# Shaping a minibinder against an ADF-H domain-containing protein

A methionine on one of the target's helices marks this binding site, with a proline-rich loop beside it and a patch of serine and aspartate further along. The target is an ADF-H domain-containing protein from Saprolegniaceae, and the binder is an 82-residue minibinder that meets it with two helices.

Target sequence: MAEPHTKTAGVPLNMHANGTASAPISPTPDSVSAFRDIKMKRSYRFVFYRIDGSSIVVDKTSPPSTTHANLIADLPHADCRYVIYDHDVQLPDGRRSSKLYFLFWSPPSAPPTNKMAYSHGKNAFRAHCDGCLDINASDIGDVQSALGLATDDDDEDDEF

Starting binder sequence: QFFFYPPPGGTPEERRQQIVRNLYQAQRRYLQRARYLEQQYRRNGGRNRRYRRRYRRQRRRFRRQFDQYWQRMLDLYEELQQ

Predicted starting complex, target first:
Amino acid sequence: MAEPHTKTAGVPLNMHANGTASAPISPTPDSVSAFRDIKMKRSYRFVFYRIDGSSIVVDKTSPPSTTHANLIADLPHADCRYVIYDHDVQLPDGRRSSKLYFLFWSPPSAPPTNKMAYSHGKNAFRAHCDGCLDINASDIGDVQSALGLATDDDDEDDEF
Amino acid sequence: QFFFYPPPGGTPEERRQQIVRNLYQAQRRYLQRARYLEQQYRRNGGRNRRYRRRYRRQRRRFRRQFDQYWQRMLDLYEELQQ
């Protein structure tokens, strides 16, 4: 049985309404290893993380051959994730560019208490993910805009 | 309109609980309105570029307002935990 100790502070807010001080959210050893592997070895195209109690655990990984379309398809419509994403693109001059992103995925359809928990734990986990550029996204359009892929759906001009 | 702030007063815990209730209510209202706007787009947006542009502008503005409200409520919630 999982220890409920992690349910009283800094985690799913549907359990915390008593004003308890936030508990630290920390990645498991496997979560740290997965980040090191994608950062240092480029072993994955992306790593999805989820909160489980007071732990940040690996939800899934993808091989380096995985495409951006696969990332988009995998983002849950009604749940939050932290995602480390190796965005590998070919520059206009033909050279390849690979940048590592910390994607905070928090869609409007996710349960409010989950959105609160992920927002609360974001900075603590981000501190373990050095060397990433940040993306905060609540829908696919946010992800595409942050990566310079937006605005070419079917419209010619959408300036704000 | 769709989003409001908790009134002053009450204990910090009572105010935090009100914020949580407000977030659930705000999410419900946001999703209802977003679905309505999407239905309008499906009926009209494919036939008229001006409708598509207007719909996307409205949707982005509304989502930004929701995200800003959400973040302000989270900030207040965390202040009340101190």

Every structure and outcome here is computed, and none has been confirmed by experiment. Each variant is compared with the parent sequence, meaning the best design so far, and its substitutions carry forward only if it improves on that parent. Target residues are always marked as such, and all others belong to the binder.

## The first helix and the polar edges

E13 rests against target N18, while R16 and Q17 graze the same stretch. Q27 hydrogen-bonds to the backbone of target P108 and A110 and lies against target P112. Is E13D with R16K, Q17E and Q27S a gain-of-affinity combination?

No, predicted affinity falls sharply, and the binder cannot be placed reliably. Serine may be too short to reach the backbone that glutamine holds, but the other substitutions could share the blame.

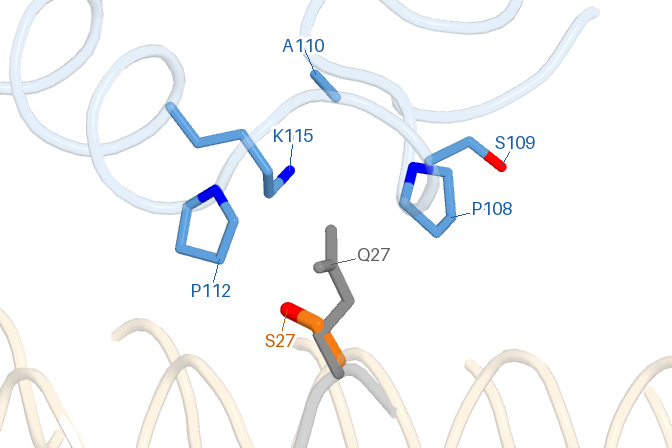
Q27S, overlaid on the parent's pose near target P108, A110 and P112, with the old side chain gray, the new one orange and target residues blue. Only one of the repeated predictions is pictured each time, with dashes for its possible hydrogen bonds; some don't hold up in repeat predictions, and the text doesn't count them.

Q17 brushes target A17, and D67 hydrogen-bonds to target S138. Do Q17M and D67Q leave binding unchanged?

Yes, predicted binding is about the same. M17 finds no lasting partner, and Q67 keeps the bond to target S138, which suggests that this bond needs no negative charge.

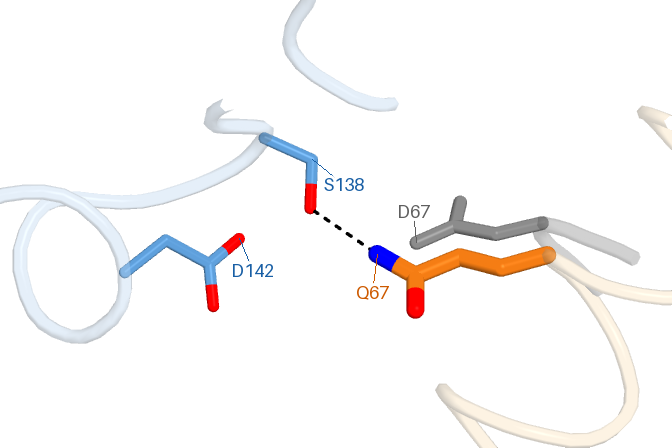
D67Q beside target S138 and D142.

R53, on the second helix, only skims target E156, D157 and D158 in the acidic tail. Does R53I make the binder–target association less stable?

No, modelled stability is about the same. Isoleucine makes no consistent contact, so the arginine's glancing approach to the tail probably contributes little.

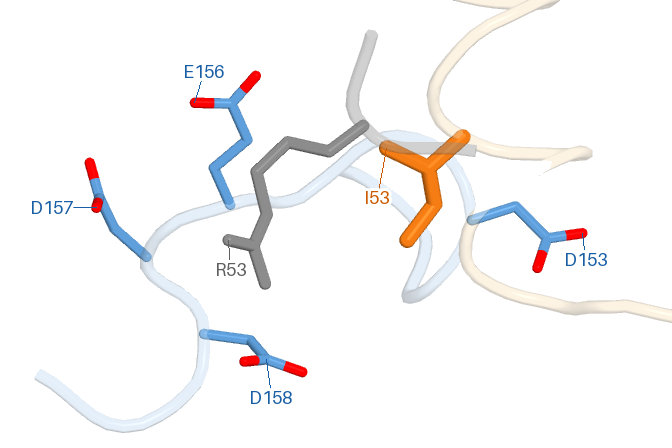
R53I near target D153, E156, D157 and D158.

E13 lies against target N18 and L31 against target S109. R56 grazes target D153 and D155, while R60 has no regular partner. Briefly, what do E13M, L31M, R56N and R60Y do to binding?

They have little predicted effect. M13 reaches target G19 and T20, M31 adds target P108, and R16 and Q17 gain hydrogen bonds to the target backbone. However, the binder moves and R63 loses its bond to target S138, so gains and losses may cancel.

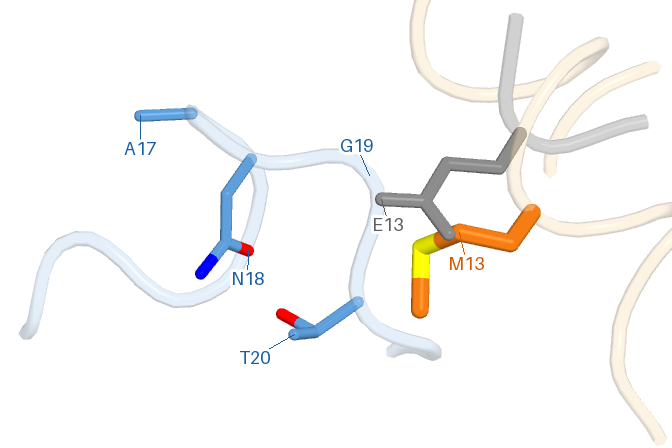
E13M beside target A17, N18, G19 and T20.

L31 meets the proline-rich loop at target S109. Is L31F a gain-of-affinity substitution?

No, it reduces predicted affinity. Phenylalanine touches target P108 and S109, just as methionine does in the previous variant, so the contacts alone do not explain the loss. The rigid ring may fit this loop less comfortably than an aliphatic chain.

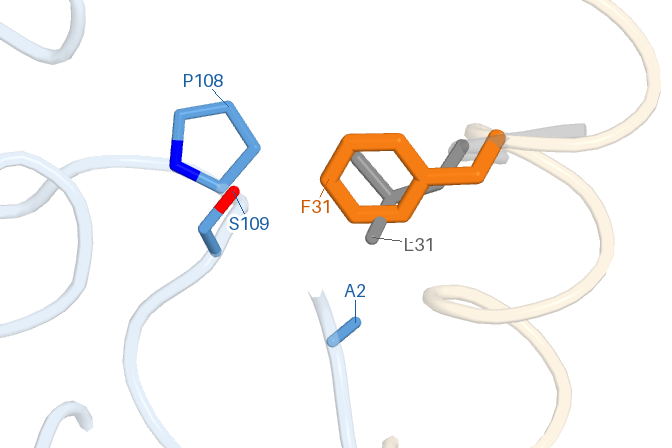
L31F near target A2, P108 and S109.

## Around the target's methionine and prolines

Y77 lies against target L13 and M116. R53 skims the acidic tail, and Y41 and R52 have no lasting contacts. Do Y41H, R52N, R53H and Y77K leave binding unchanged?

No, predicted binding drops steeply, and no dependable arrangement of the complex emerges. Trading an aromatic ring for a charge beside two nonpolar target residues is a plausible cause, although Y77K is not tested alone.

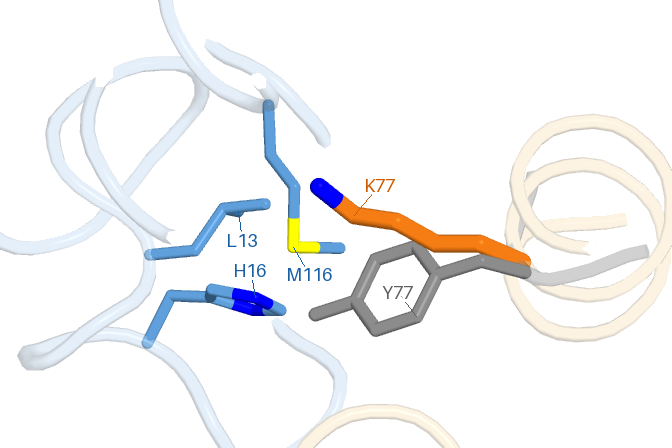
Y77K, overlaid on the parent's pose near target L13, H16 and M116.

F66 sits against target P108, whereas F2, P8 and G46 make no sustained contact. Do F2L, P8L, G46P and F66Y make the association less stable?

No, computed stability hardly changes. Y66 only grazes target P108, but R49 now meets target D154 and W70 reaches target M116, which may compensate.

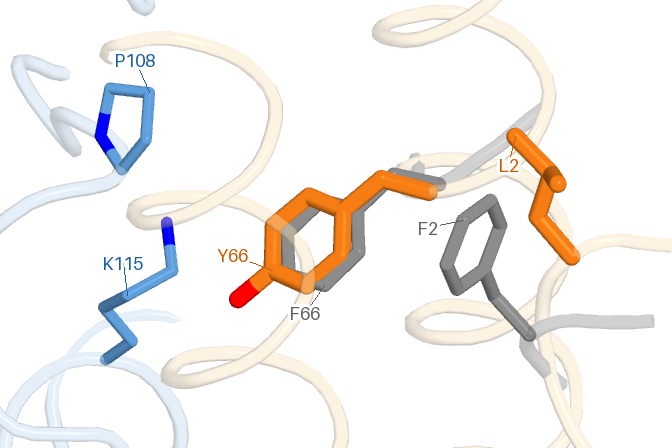
F66Y and F2L, shown with target P108 and K115.

E13, R16 and Q17 lie along the stretch around target N18, and L74 rests on target M116. In short, how do E13F, R16T, Q17Y and L74M affect binding?

They severely impair predicted binding. The binder's position becomes uncertain, so there are no trustworthy contacts to show whether the changes on the first helix or L74M are responsible.

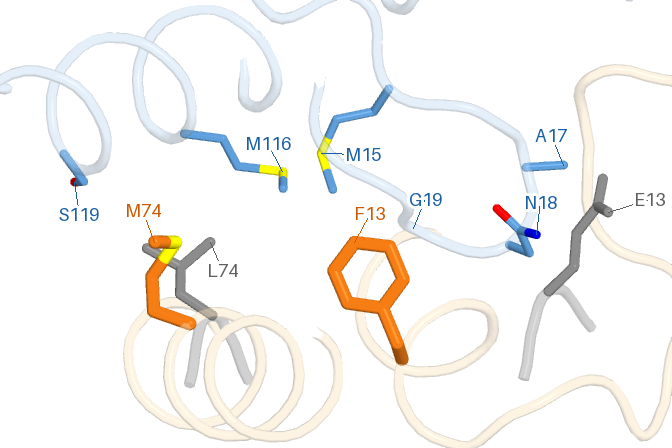
L74M and E13F, shown with target A17, N18, M116 and S119.

Q27 bonds to the backbone of target P108 and A110 and touches target P112, while Q81 just reaches target H120. Is Q27R with Q81L a gain-of-affinity pair?

Yes, predicted affinity improves, and this variant becomes the parent sequence. R27 bonds to the backbone of target S109 while staying against target P112, and L81 meets target G19. As the binder resettles, Y24 gains a hydrogen bond to target T113, and L23 moves from target M116 to target P112. Arginine plausibly suits the loop because it can lie along a proline while donating a bond to a backbone carbonyl, but either substitution could supply the gain.

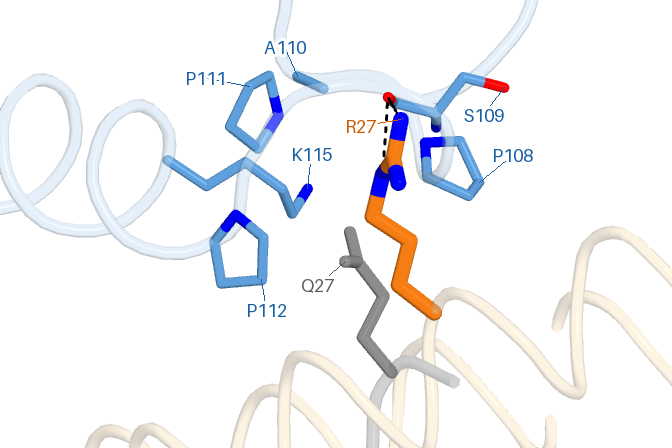
Q27R beside target P108, S109, A110, P111 and P112.

W70 now covers target P112, K115 and M116 at the centre of the site. Does W70F leave binding unchanged?

No, predicted binding goes up, and W70F joins the parent sequence. Phenylalanine touches the same residues from a shifted position. Its smaller ring probably lets the helices settle together better while still covering the nonpolar surface.

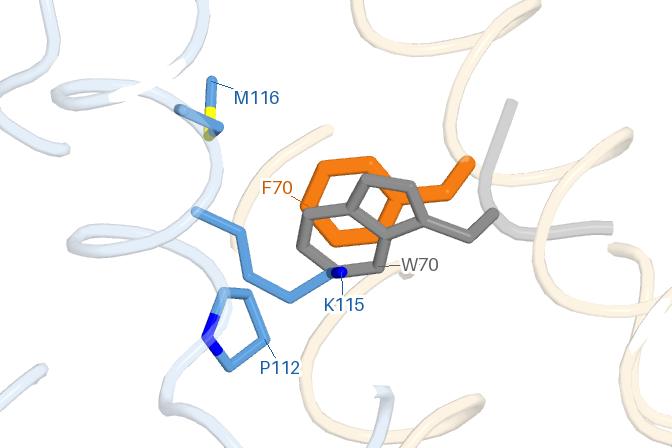
W70F against target P112, K115 and M116.

In this parent, R56 bonds to the backbone of target D154 and D155, and R60 has no fixed partner. Y77 touches target M15 and M116, and E78 grazes target H120. Do R56A, R60H, Y77E and E78D make the association less stable?

No, predicted stability is about the same. A56 lets go of the tail, while E77 exchanges nonpolar contacts for a hydrogen bond to target H120. That bond may offset the losses, and an aromatic ring at position 77 appears dispensable in this setting.

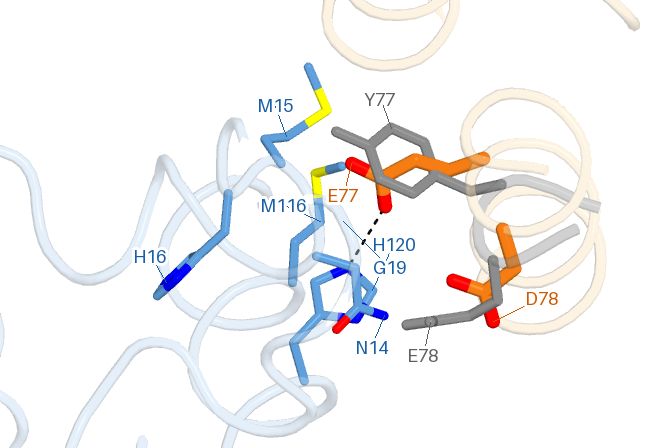
Y77E and E78D near target M15, M116 and H120.

L23 rests on target P112. R59 touches target F160, which Y55 also brushes, and E78 skims target H120. Briefly, what do L23Y, Y55F, R59G and E78D do to binding?

They greatly impair it in the prediction. Y23 stays on target P112 and D78 bonds to target H120, but V20 loses target M116, Y24 loses its bond to target T113, and R27 leaves target P112. The bulkier tyrosine may displace the first helix, though glycine could also weaken the second.

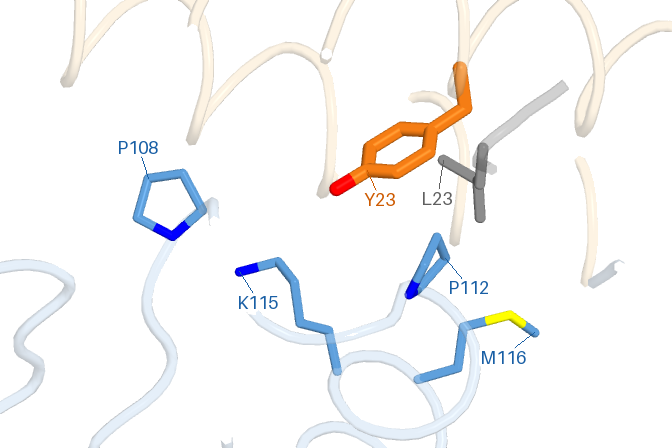
L23Y near target P108, P112, K115 and M116.

F66 lies against target P108, and F70 spans target P112, K115 and M116. Is F66W with F70K a gain-of-affinity pair?

No, expected affinity falls a long way, and the complex has no reliable geometry. Lysine would put a positive charge on a largely nonpolar patch beside target K115. That seems the likelier problem, although tryptophan might also crowd target P108.

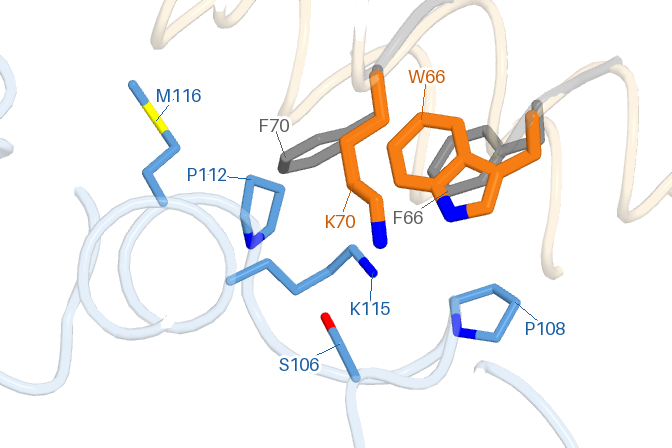
F70K and F66W, overlaid on the parent's pose near target P108, P112, K115 and M116.

## From the proline-rich loop to the acidic patch

Y30 lays its ring against target P108. Does Y30K leave binding unchanged?

No, predicted binding goes down sharply. Lysine still touches target P108, but R63 and F66 both lose that proline, and V20 parts from target M116. Aromatic faces pair well with proline rings, and this pairing seems to position both binder helices.

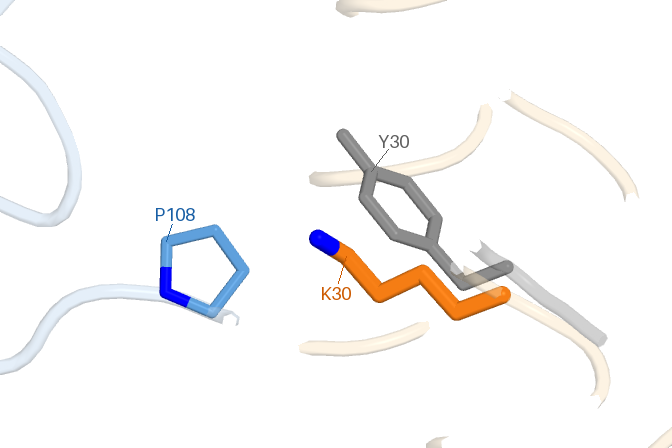
Y30K beside target P108.

R63 forms salt bridges with target D139 and D142, bonds to target S138 and touches target P108. Y55 brushes target F160. Do Y55F and R63E make the association less stable?

No, modelled stability is about the same despite the charge reversal. F55 has no lasting contact, and E63 lies against target P108, S138 and D139, close to like charges. The salt bridges apparently contribute less than their appearance suggests.

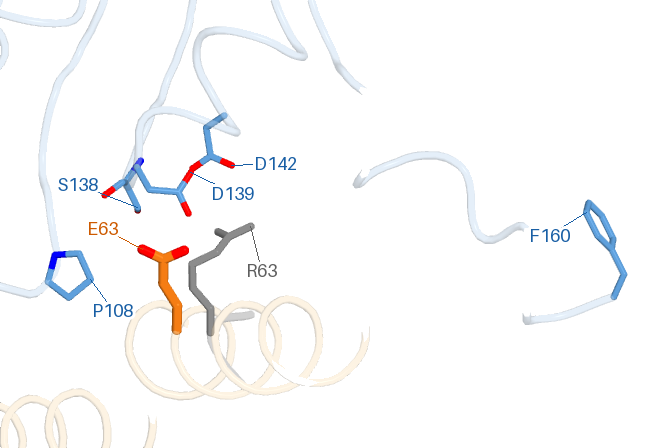
R63E near target P108, S138, D139 and D142.

The parent sequence retains R63 and its salt bridges, while R60 still lacks a steady partner. In short, how do R60K and R63H affect binding?

They have essentially no predicted effect. K60 stays free, and H63 touches target P108 and hydrogen-bonds to target S138 and D139. Arginine, glutamate and histidine all cover this spot, so filling it may matter more than charge.

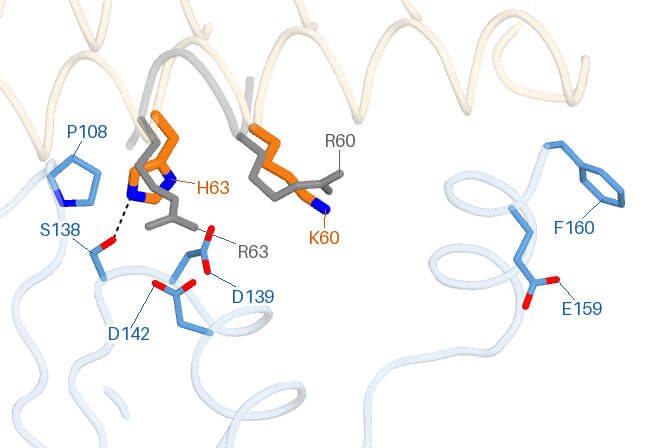
R63H and R60K, shown with target P108, S138, D139 and D142.

## Along the target helix

L74 touches target M116 and F66 touches target P108, while G9 and G46 have no regular contacts. Is G9T with G46P, F66Y and L74F a gain-of-affinity combination?

Yes, predicted affinity improves, and all four substitutions enter the parent sequence. F74 extends across target M116, S119 and H120, and Y66 keeps target P108, although F70 loses target P112. The wider reach of F74 is the likeliest explanation, since T9 and P46 make no steady contact, but no variant isolates it.

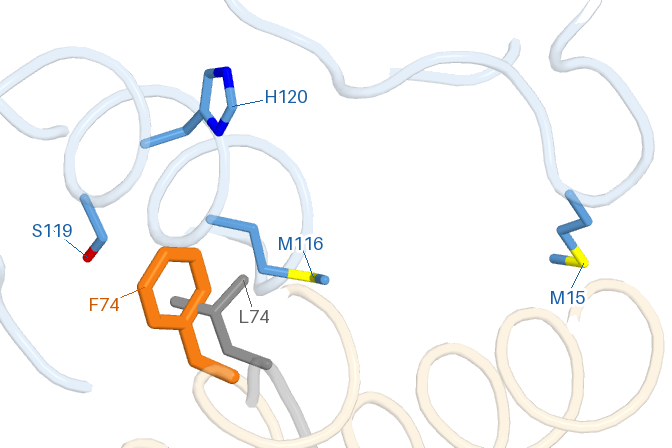
L74F near target M15, M116, S119 and H120.

L23 and Y24 both meet target P112, and Y24 bonds to target T113. R56 now forms a salt bridge with target D154, and F74 covers target M116, S119 and H120. Do L23E, Y24F, R56V and F74W leave binding unchanged?

No, computed binding falls heavily. E23 brings a charge against target P112 and M116, F24 lacks the hydrogen bond, and V56 gives up the salt bridge. W74 keeps the same partners, but Y77 loses target M116 and E78 loses a bond to target H120. Any of these changes could contribute.

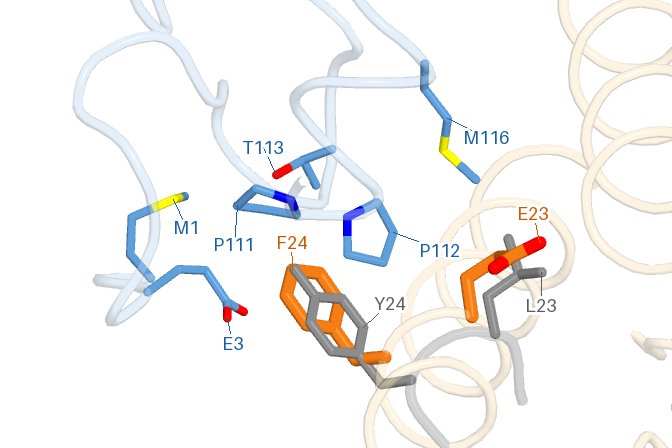
Y24F and L23E near target P111, P112, T113 and M116.

## The whole interface

The best design carries G9T, Q27R, G46P, F66Y, W70F, L74F and Q81L, and its predicted binding is far better than that of the starting binder.

Final binder sequence: QFFFYPPPTGTPEERRQQIVRNLYQARRRYLQRARYLEQQYRRNGPRNRRYRRRYRRQRRRFRRQYDQYFQRMFDLYEELLQ

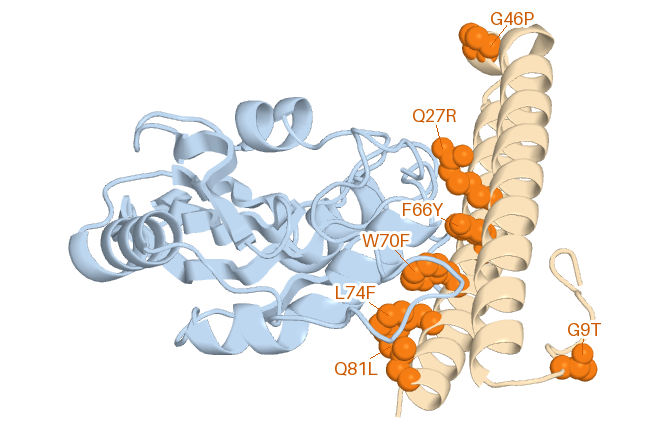
The final complex, with the target pale blue, the binder pale orange and side chains that differ from the start as orange spheres.

The predictions favor a close-fitting nonpolar surface over the target helix. Phenylalanine does better than tryptophan at position 70, and phenylalanine at 74 belongs to an improved combination, with V20 and L23 covering target M116 and P112. At the proline-rich loop, they favor keeping tyrosine at 30 and an aliphatic chain at 31. Arginine at 27 and tyrosine at 24 supply hydrogen bonds, though their support comes only from combined substitutions.

The polar edges appear more forgiving: position 63 accepts either charge, 67 accepts an amide, and contacts with the acidic tail seem optional. The predictions argue against lysine at 30 and phenylalanine at 31. With less certainty, they also disfavor a short side chain at 27, extra bulk or charge at 23, and lysine at 70 or 77.